Engineer: A phenylalanine on a strand stands out in this otherwise rather acidic site. It belongs to our target, the YcgL domain-containing protein WN56_02940 from Gammaproteobacteria, and the binder is an antibody Fv.

Target: MYCAIYRSKKKEGTYLYLAEKDKFDDVPEALMNSFGQPEFAMMINLDKRDKLAVVDINKVKQSLQSDGFFVQLPPPPDAALQAIRNKNEKL

Starting Fv: VH: EVQLVESGGGLVQPGRSLRLSCTASGFIFQTFSMDWVRQAPGKGLEWVAEIAIEFDDNHTEYAESVKGRFTISRDDSKSIVYLQMNSLRTEDTALYYCTRQREKRSGGTRAYWMAVWGKGTTVTVSS VL: DIQMTQSPSSVSASVGDRVTITCRASQSINSLLNWYQQKPGKAPKLLIYKASTLHSGVPSRFSGSGSGTDFTLTISSLQPEDFASYFCQQSYSYPYTFGGGTKVEME

Computed backbone of the complex, before any changes:
Amino acid sequence: MYCAIYRSKKKEGTYLYLAEKDKFDDVPEALMNSFGQPEFAMMINLDKRDKLAVVDINKVKQSLQSDGFFVQLPPPPDAALQAIRNKNEKL
Amino acid sequence: EVQLVESGGGLVQPGRSLRLSCTASGFIFQTFSMDWVRQAPGKGLEWVAEIAIEFDDNHTEYAESVKGRFTISRDDSKSIVYLQMNSLRTEDTALYYCTRQREKRSGGTRAYWMAVWGKGTTVTVSS
Amino acid sequence: DIQMTQSPSSVSASVGDRVTITCRASQSINSLLNWYQQKPGKAPKLLIYKASTLHSGVPSRFSGSGSGTDFTLTISSLQPEDFASYFCQQSYSYPYTFGGGTKVEME
């Protein structure tokens, strides 16, 4: 199983994995709009690897087969900072 | 395995409120729109509400029959979608399904469908 | 709202029969029409999206056709597991309305 990986310049730390290079048909429109213009990073053969550096390779394979794409999201922001922002917005 | 588990149903009197929860697992929750669909006993299916992903500002849409009374929301950190149901009426009596929406662009248009369904939670509004 | 008129409301059939169910939209929905199957006590499950595209794992005896306002679901040779209710749904515009359903039951 081959996989094309794209990075987002607009959403740093966000990567999009596709089963076929340049085939974005299954990616939600709002996600593509937020992702911005995809920057191609690499092709990889998932069958020649036991694991990936950051994401669970089995989840990637499953999502590509079932959904046609996989999204690697950055970790959520610090919860303490988010709580401060929420209080300020209520003022 | 992709799963949707609804909870919070029950028997309530007309005019009361109830909050449904749907817990999702087995997929990247924050990348899919979520819908509620209901089915009155012995009747067909009725689309109720949708909440989009955070990438679309969690945009919401409602059926006219529930607009102003029901509020859909989501908590992406917990992978939960909610349906707050206020001012309940007897015609709101139904089995409420949580669904995961899929979409696909083809020929310049986008098709949408409810790909994954929970088992539903029963709401009965009766005096 | 786009009204979806589904017919017949029920059909009695035998294993091996060809069953045709129709769905009519009150305005053009292009090809943005889905078909779902629902067995008693179970959640609906997708059969067909975009009028004619078979969902993964759905048997080839199911087929869909149509565009604009008139759509059909066909079961070419009914099997015992196909006795169920069937619903069309438009996804052209909110609200995503369903047809009233067709119950396919054993003769």

Analyst: Every structure and binding effect here is a computer prediction, not a measurement. Numbering is sequential along each chain, and binder residues are marked VH or VL. At the start, CDR-H1 lies against the target's Phe69, Phe70 and Val71, CDR-H2 meets its helix around Ala30, and CDR-H3 faces its Asp25, Asp26, Glu29 and Asp67.

Engineer: What does VH Arg110Trp do in CDR-H3?

Analyst: It brings a large predicted loss. The arginine rests against target Glu29, forms a salt bridge with it and hydrogen-bonds to the backbone of target Val27. Tryptophan cannot supply that charge, though its own placement is uncertain.

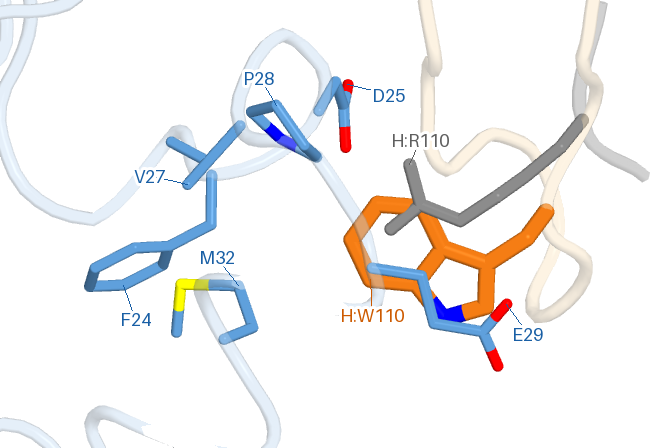
VH Arg110Trp near target Val27 and Glu29, with the old side chain gray, the new one orange and target residues blue. Throughout, dashed lines are the polar contacts of just the one model drawn; some don't hold up in repeat predictions, and the text doesn't count them.

Engineer: And VH Arg102His, in the same loop?

Analyst: That variant is expected to be a weaker binder. The arginine pairs with target Asp26 and Asp67 and hydrogen-bonds to the target backbone at Ser66 and Asp67. Histidine has no reliable modelled position, but it is probably too short and too weakly charged to span both acids.

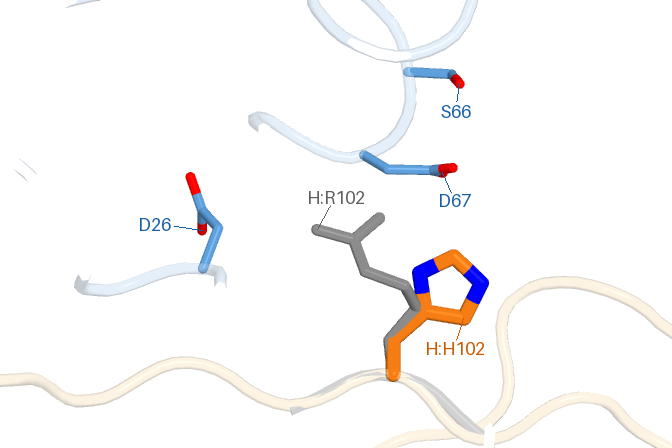
VH Arg102His with target Asp26, Ser66 and Asp67.

Engineer: How about VH Glu54Met in CDR-H2?

Analyst: It is a predicted gain and becomes the incumbent. Neither side chain holds a lasting contact with the target. Elsewhere, VH Thr31 gains packing against target Phe69, while VH Arg102 and VH Lys104 lose some against target Asp67 and Asp26, respectively. These shifts do not clearly explain the gain. Removing a negative charge near an acidic surface may help.

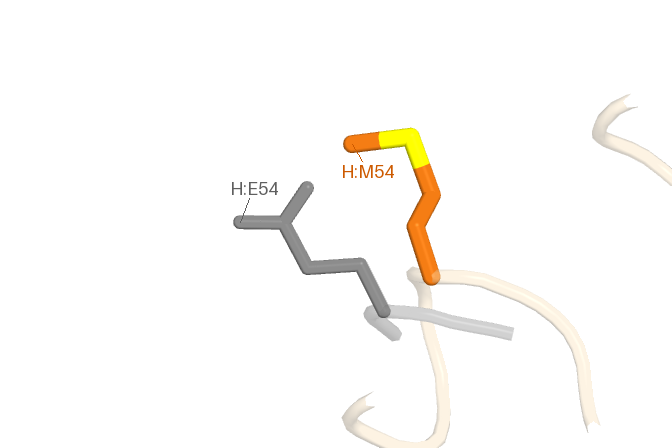
VH Glu54Met, with no target residue near enough to draw.

Engineer: What comes of VL Ile29Val in CDR-L1?

Analyst: Predicted binding is essentially unchanged, so the incumbent stays. Neither residue engages the target consistently.

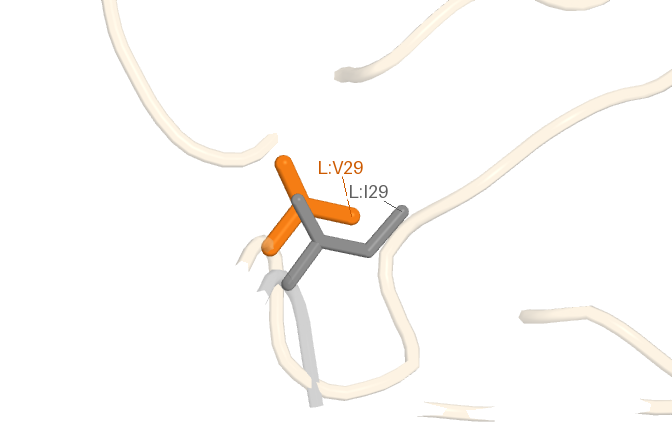
VL Ile29Val, with no target residue in drawing range.

Engineer: What about VH Arg110Trp on top of VH Glu54Met?

Analyst: The predicted loss is again large. The arginine still holds target Glu29 and the Val27 backbone in the incumbent, and the bulky ring cannot be placed with any certainty.

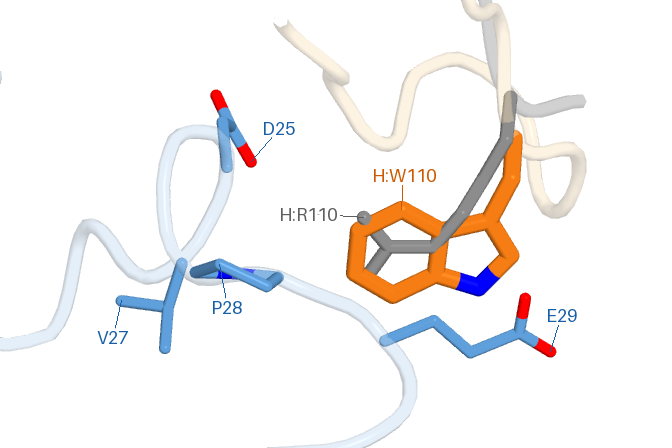
VH Arg110Trp with target Asp25, Val27, Pro28 and Glu29.

Engineer: How does VH Arg102Tyr fare?

Analyst: It is predicted to bind more weakly. Tyrosine only grazes target Asp67, giving up the salt bridge to target Asp26 and both backbone hydrogen bonds. VH Glu103 also ends up close to the like-charged target Glu29. As with histidine, a ring seems a poor substitute for a long, positive side chain.

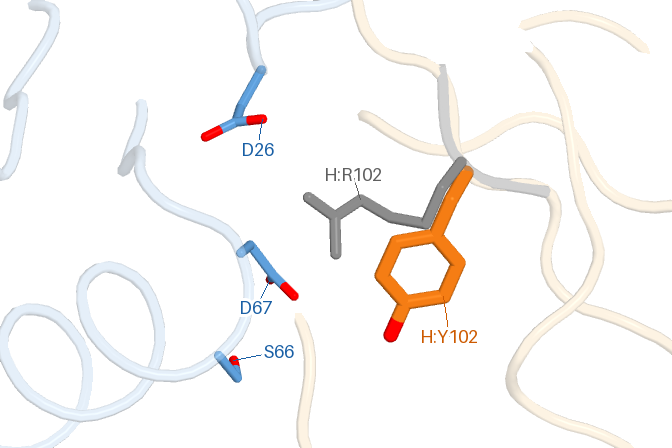
VH Arg102Tyr beside target Asp26, Ser66 and Asp67.

Engineer: And VH Arg110Gly?

Analyst: A predicted loss. Glycine has no side chain to reach target Glu29 or Val27, and where it settles is unclear. Tryptophan's bulk is therefore unlikely to be the whole problem, since simply removing the arginine also costs something.

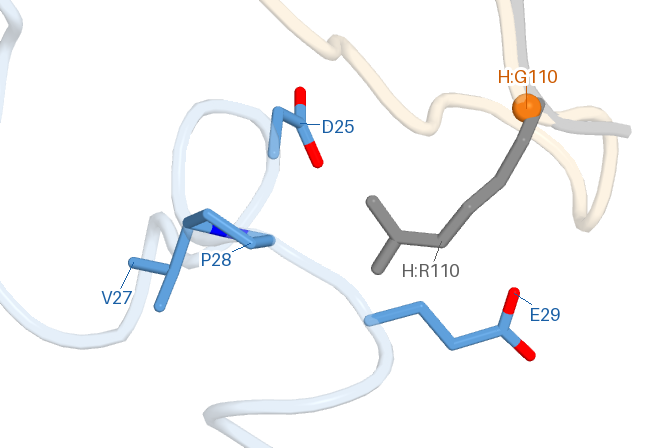
VH Arg110Gly near target Val27, Pro28 and Glu29.

Engineer: What happens with VH Glu103Tyr, also in CDR-H3?

Analyst: It is expected to be a much weaker binder. The glutamate lies against target Pro28 and hydrogen-bonds to the backbone of target Glu29. Tyrosine's position is unresolved, but its ring may not fit where a carboxylate accepts that bond.

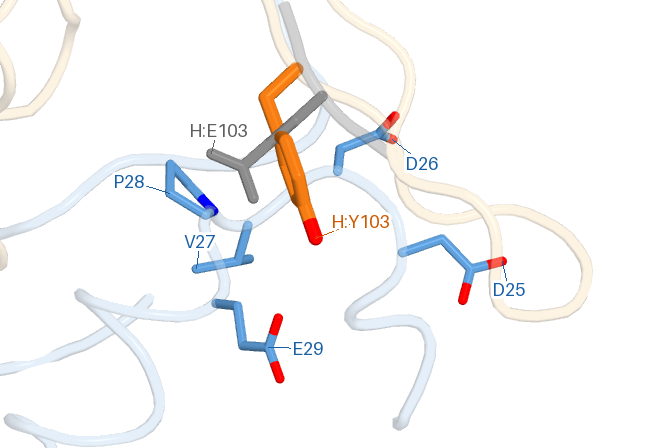
VH Glu103Tyr with the target stretch from Asp25 to Glu29.

Engineer: What does VH Phe32Leu do in CDR-H1?

Analyst: Predicted binding weakens. Phenylalanine sits against target Asp67 and Phe69, whereas leucine only brushes them. Both are hydrophobic, so the ring's reach and flat face probably matter.

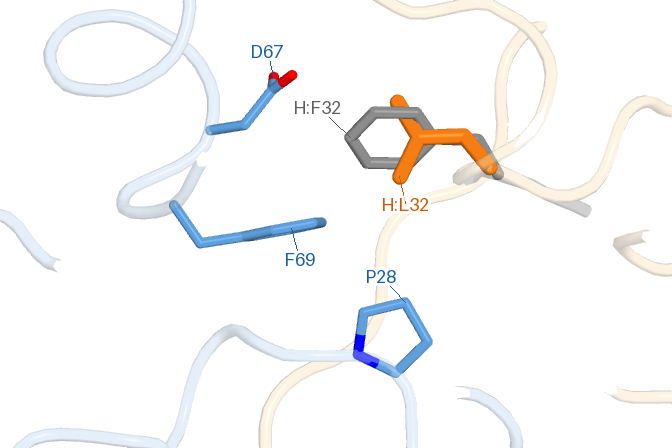
VH Phe32Leu with target Pro28, Asp67 and Phe69.

Engineer: And VH Glu103Gln?

Analyst: This is a predicted loss, and the contacts do not explain it. Glutamine keeps both the packing against target Pro28 and the bond to the Glu29 backbone, and VH Arg102 regains packing against target Asp67. Perhaps the charged glutamate accepts a stronger hydrogen bond, or steadies its own arginine-rich loop.

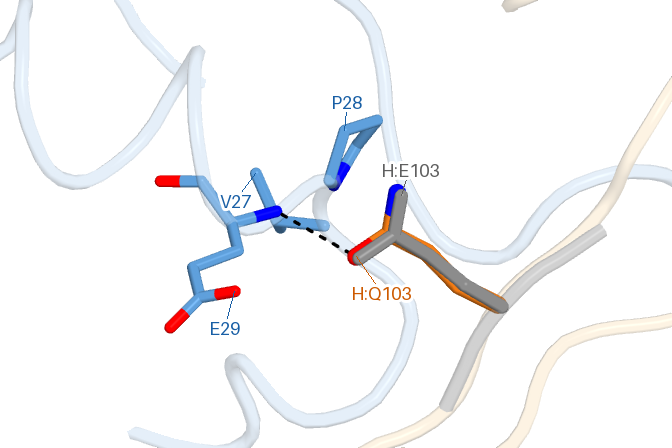
VH Glu103Gln beside target Val27, Pro28 and Glu29.

Engineer: How does VH Glu103Met compare with the incumbent?

Analyst: It is predicted to bind far more weakly. Methionine has no dependable placement and lacks a good acceptor for the target's Glu29 backbone. Glutamine's milder loss suggests that a polar tip of glutamate's shape matters here.

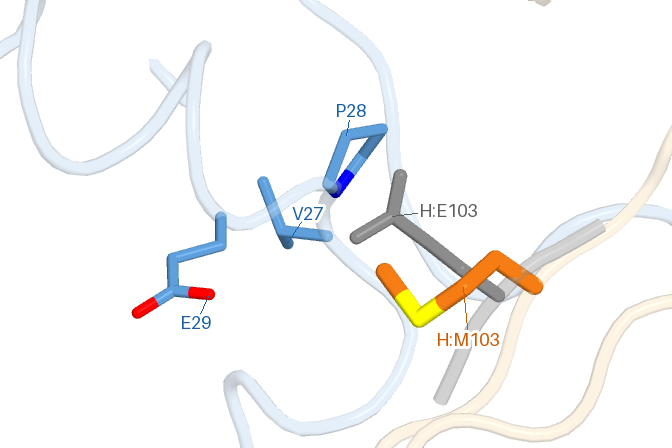
VH Glu103Met with target Val27, Pro28 and Glu29.

Engineer: What about VH Gly26Ser in CDR-H1?

Analyst: The prediction is about level, and the change is not kept. Either residue merely skims target Gln62, so the added hydroxyl appears to offer little.

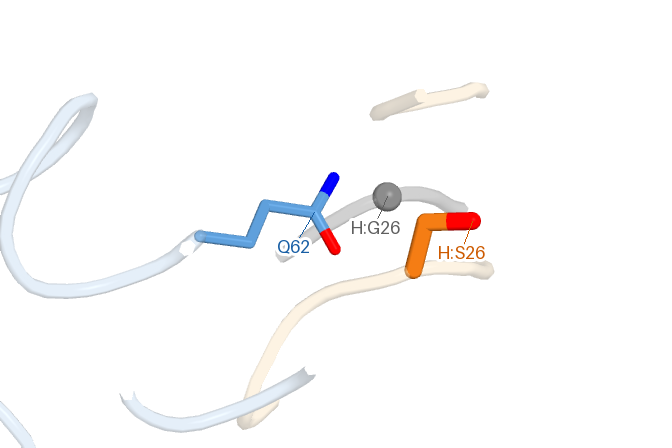
VH Gly26Ser near target Gln62.

Engineer: And VH Ile53Val in CDR-H2?

Analyst: That is expected to be a weaker binder. Isoleucine leans on Ala30 in the target helix. Valine is one carbon smaller and may fill the space less well, although its position is uncertain.

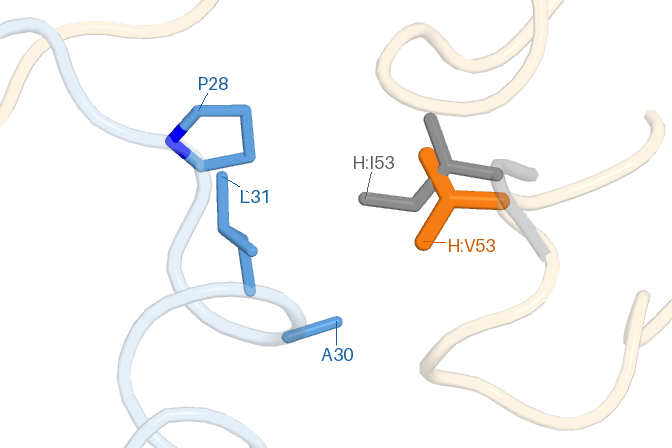
VH Ile53Val with target Pro28, Ala30 and Leu31.

Engineer: What follows from VH Phe55Leu, in the same loop?

Analyst: A large predicted loss. The ring covers target Ala30, Leu31 and Ser34, across a turn of the helix. Leucine cannot be located reliably, and it plausibly offers too little surface for that patch.

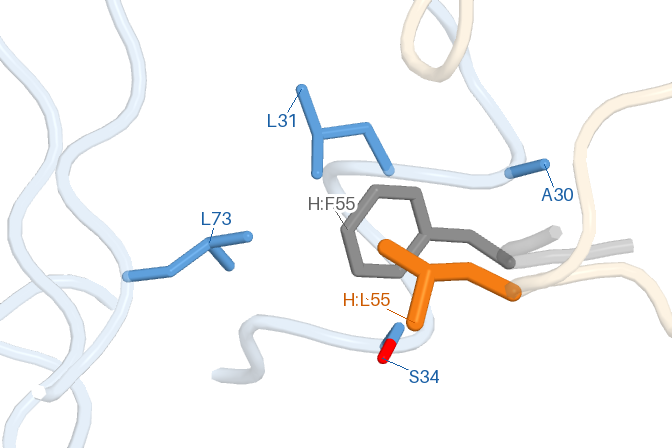
VH Phe55Leu with target Ala30, Leu31, Ser34 and Leu73.

Engineer: How about VH Ile28Gln in CDR-H1?

Analyst: It is predicted to bind much more tightly and joins VH Glu54Met in the new incumbent. Isoleucine rests only against target Phe70. Glutamine keeps that contact, adds packing against target Val71 and hydrogen-bonds to its backbone. Its amide probably satisfies an exposed backbone group on the strand, which a hydrocarbon cannot do. The gain comes even though VH Arg102 loses its bond to the target's Ser66 backbone.

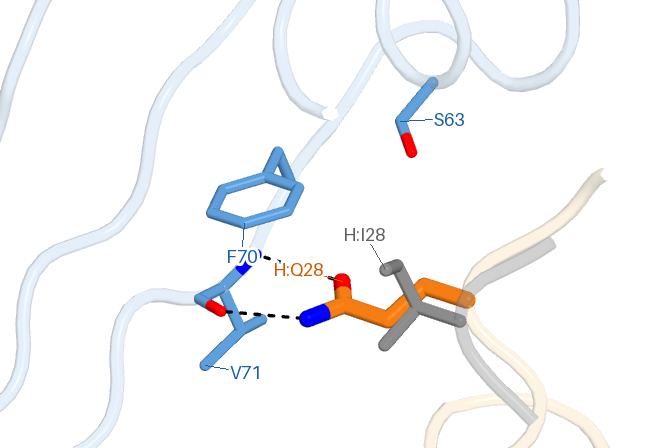
VH Ile28Gln with target Ser63, Phe70 and Val71.

Engineer: What does VL Asn30Gly do in CDR-L1?

Analyst: It makes no appreciable predicted difference, so the incumbent stands. This position has no persistent target contact before or after.

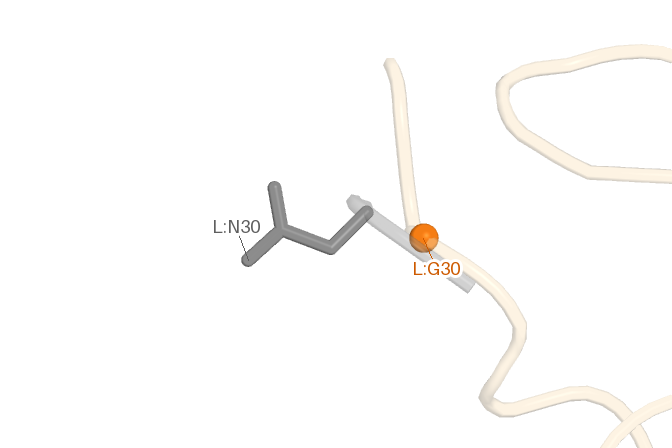
VL Asn30Gly, with no target residue close enough to show.

Engineer: And VH Arg110His?

Analyst: The result is a predicted loss. Histidine still lies against target Glu29, but a hydrogen bond replaces the salt bridge, and the bond to the Val27 backbone goes. VH Arg102 also loses its salt bridge with target Asp26. VH Arg105 picks up bonds to the target backbone at Phe24 and Val27, plus packing against Glu29, apparently without making up the difference.

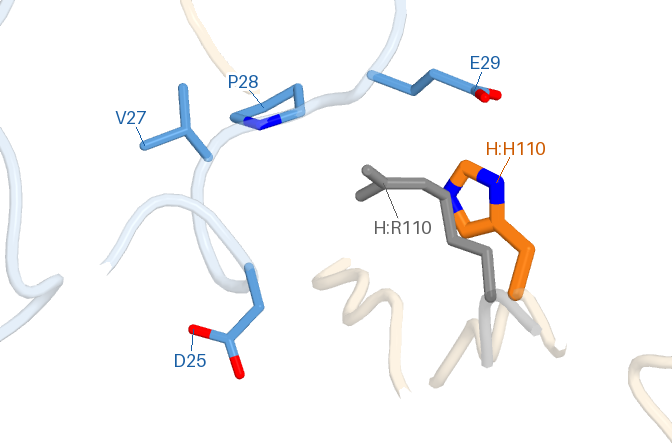
VH Arg110His near target Asp25, Val27, Pro28 and Glu29.

Engineer: How does VH Gln28Asn fare?

Analyst: It is expected to be a much weaker binder. Asparagine keeps the contact with target Phe70 and the bond to the Val71 backbone, but no longer packs against Val71. VH Arg102 regains its bond to target Ser66. An amide alone seems insufficient, and glutamine's extra methylene probably lets it bond and pack at once.

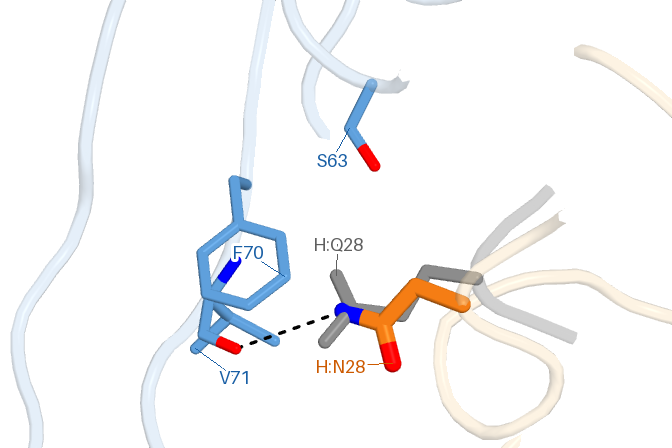
VH Gln28Asn with target Ser63, Phe70 and Val71.

Engineer: Which design comes out best overall?

Analyst: VH Ile28Gln+Glu54Met, a large predicted gain over the start.

Its sequence: VH: EVQLVESGGGLVQPGRSLRLSCTASGFQFQTFSMDWVRQAPGKGLEWVAEIAIMFDDNHTEYAESVKGRFTISRDDSKSIVYLQMNSLRTEDTALYYCTRQREKRSGGTRAYWMAVWGKGTTVTVSS VL: DIQMTQSPSSVSASVGDRVTITCRASQSINSLLNWYQQKPGKAPKLLIYKASTLHSGVPSRFSGSGSGTDFTLTISSLQPEDFASYFCQQSYSYPYTFGGGTKVEME

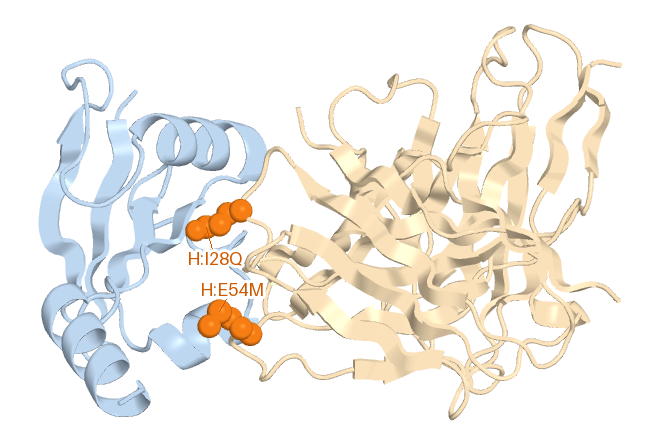
The final complex, with the target pale blue, the binder pale orange and the VH Ile28Gln+Glu54Met side chains as orange spheres.

Engineer: So what does this target want from a binder?

Analyst: The predictions favor an interface carried by VH. Along the target strand, they favor glutamine at VH 28, long enough to pack against Phe70 and Val71 while bonding to the backbone, and phenylalanine at VH 32 against Phe69. On the target helix, they favor full-sized hydrophobic side chains, VH Ile53 and especially VH Phe55. For the target's acidic Asp26 and Glu29, they favor arginines at VH 102 and VH 110, with VH Glu103 bonding to the Glu29 backbone. Methionine is preferred to glutamate at VH 54, for reasons that remain unclear.

They argue against shortening VH Gln28, shrinking those hydrophobic residues or replacing those three charged residues with neutral ones. The changes at VH 26, VL 29 and VL 30, at or beyond the rim of the interface, are predicted to matter little.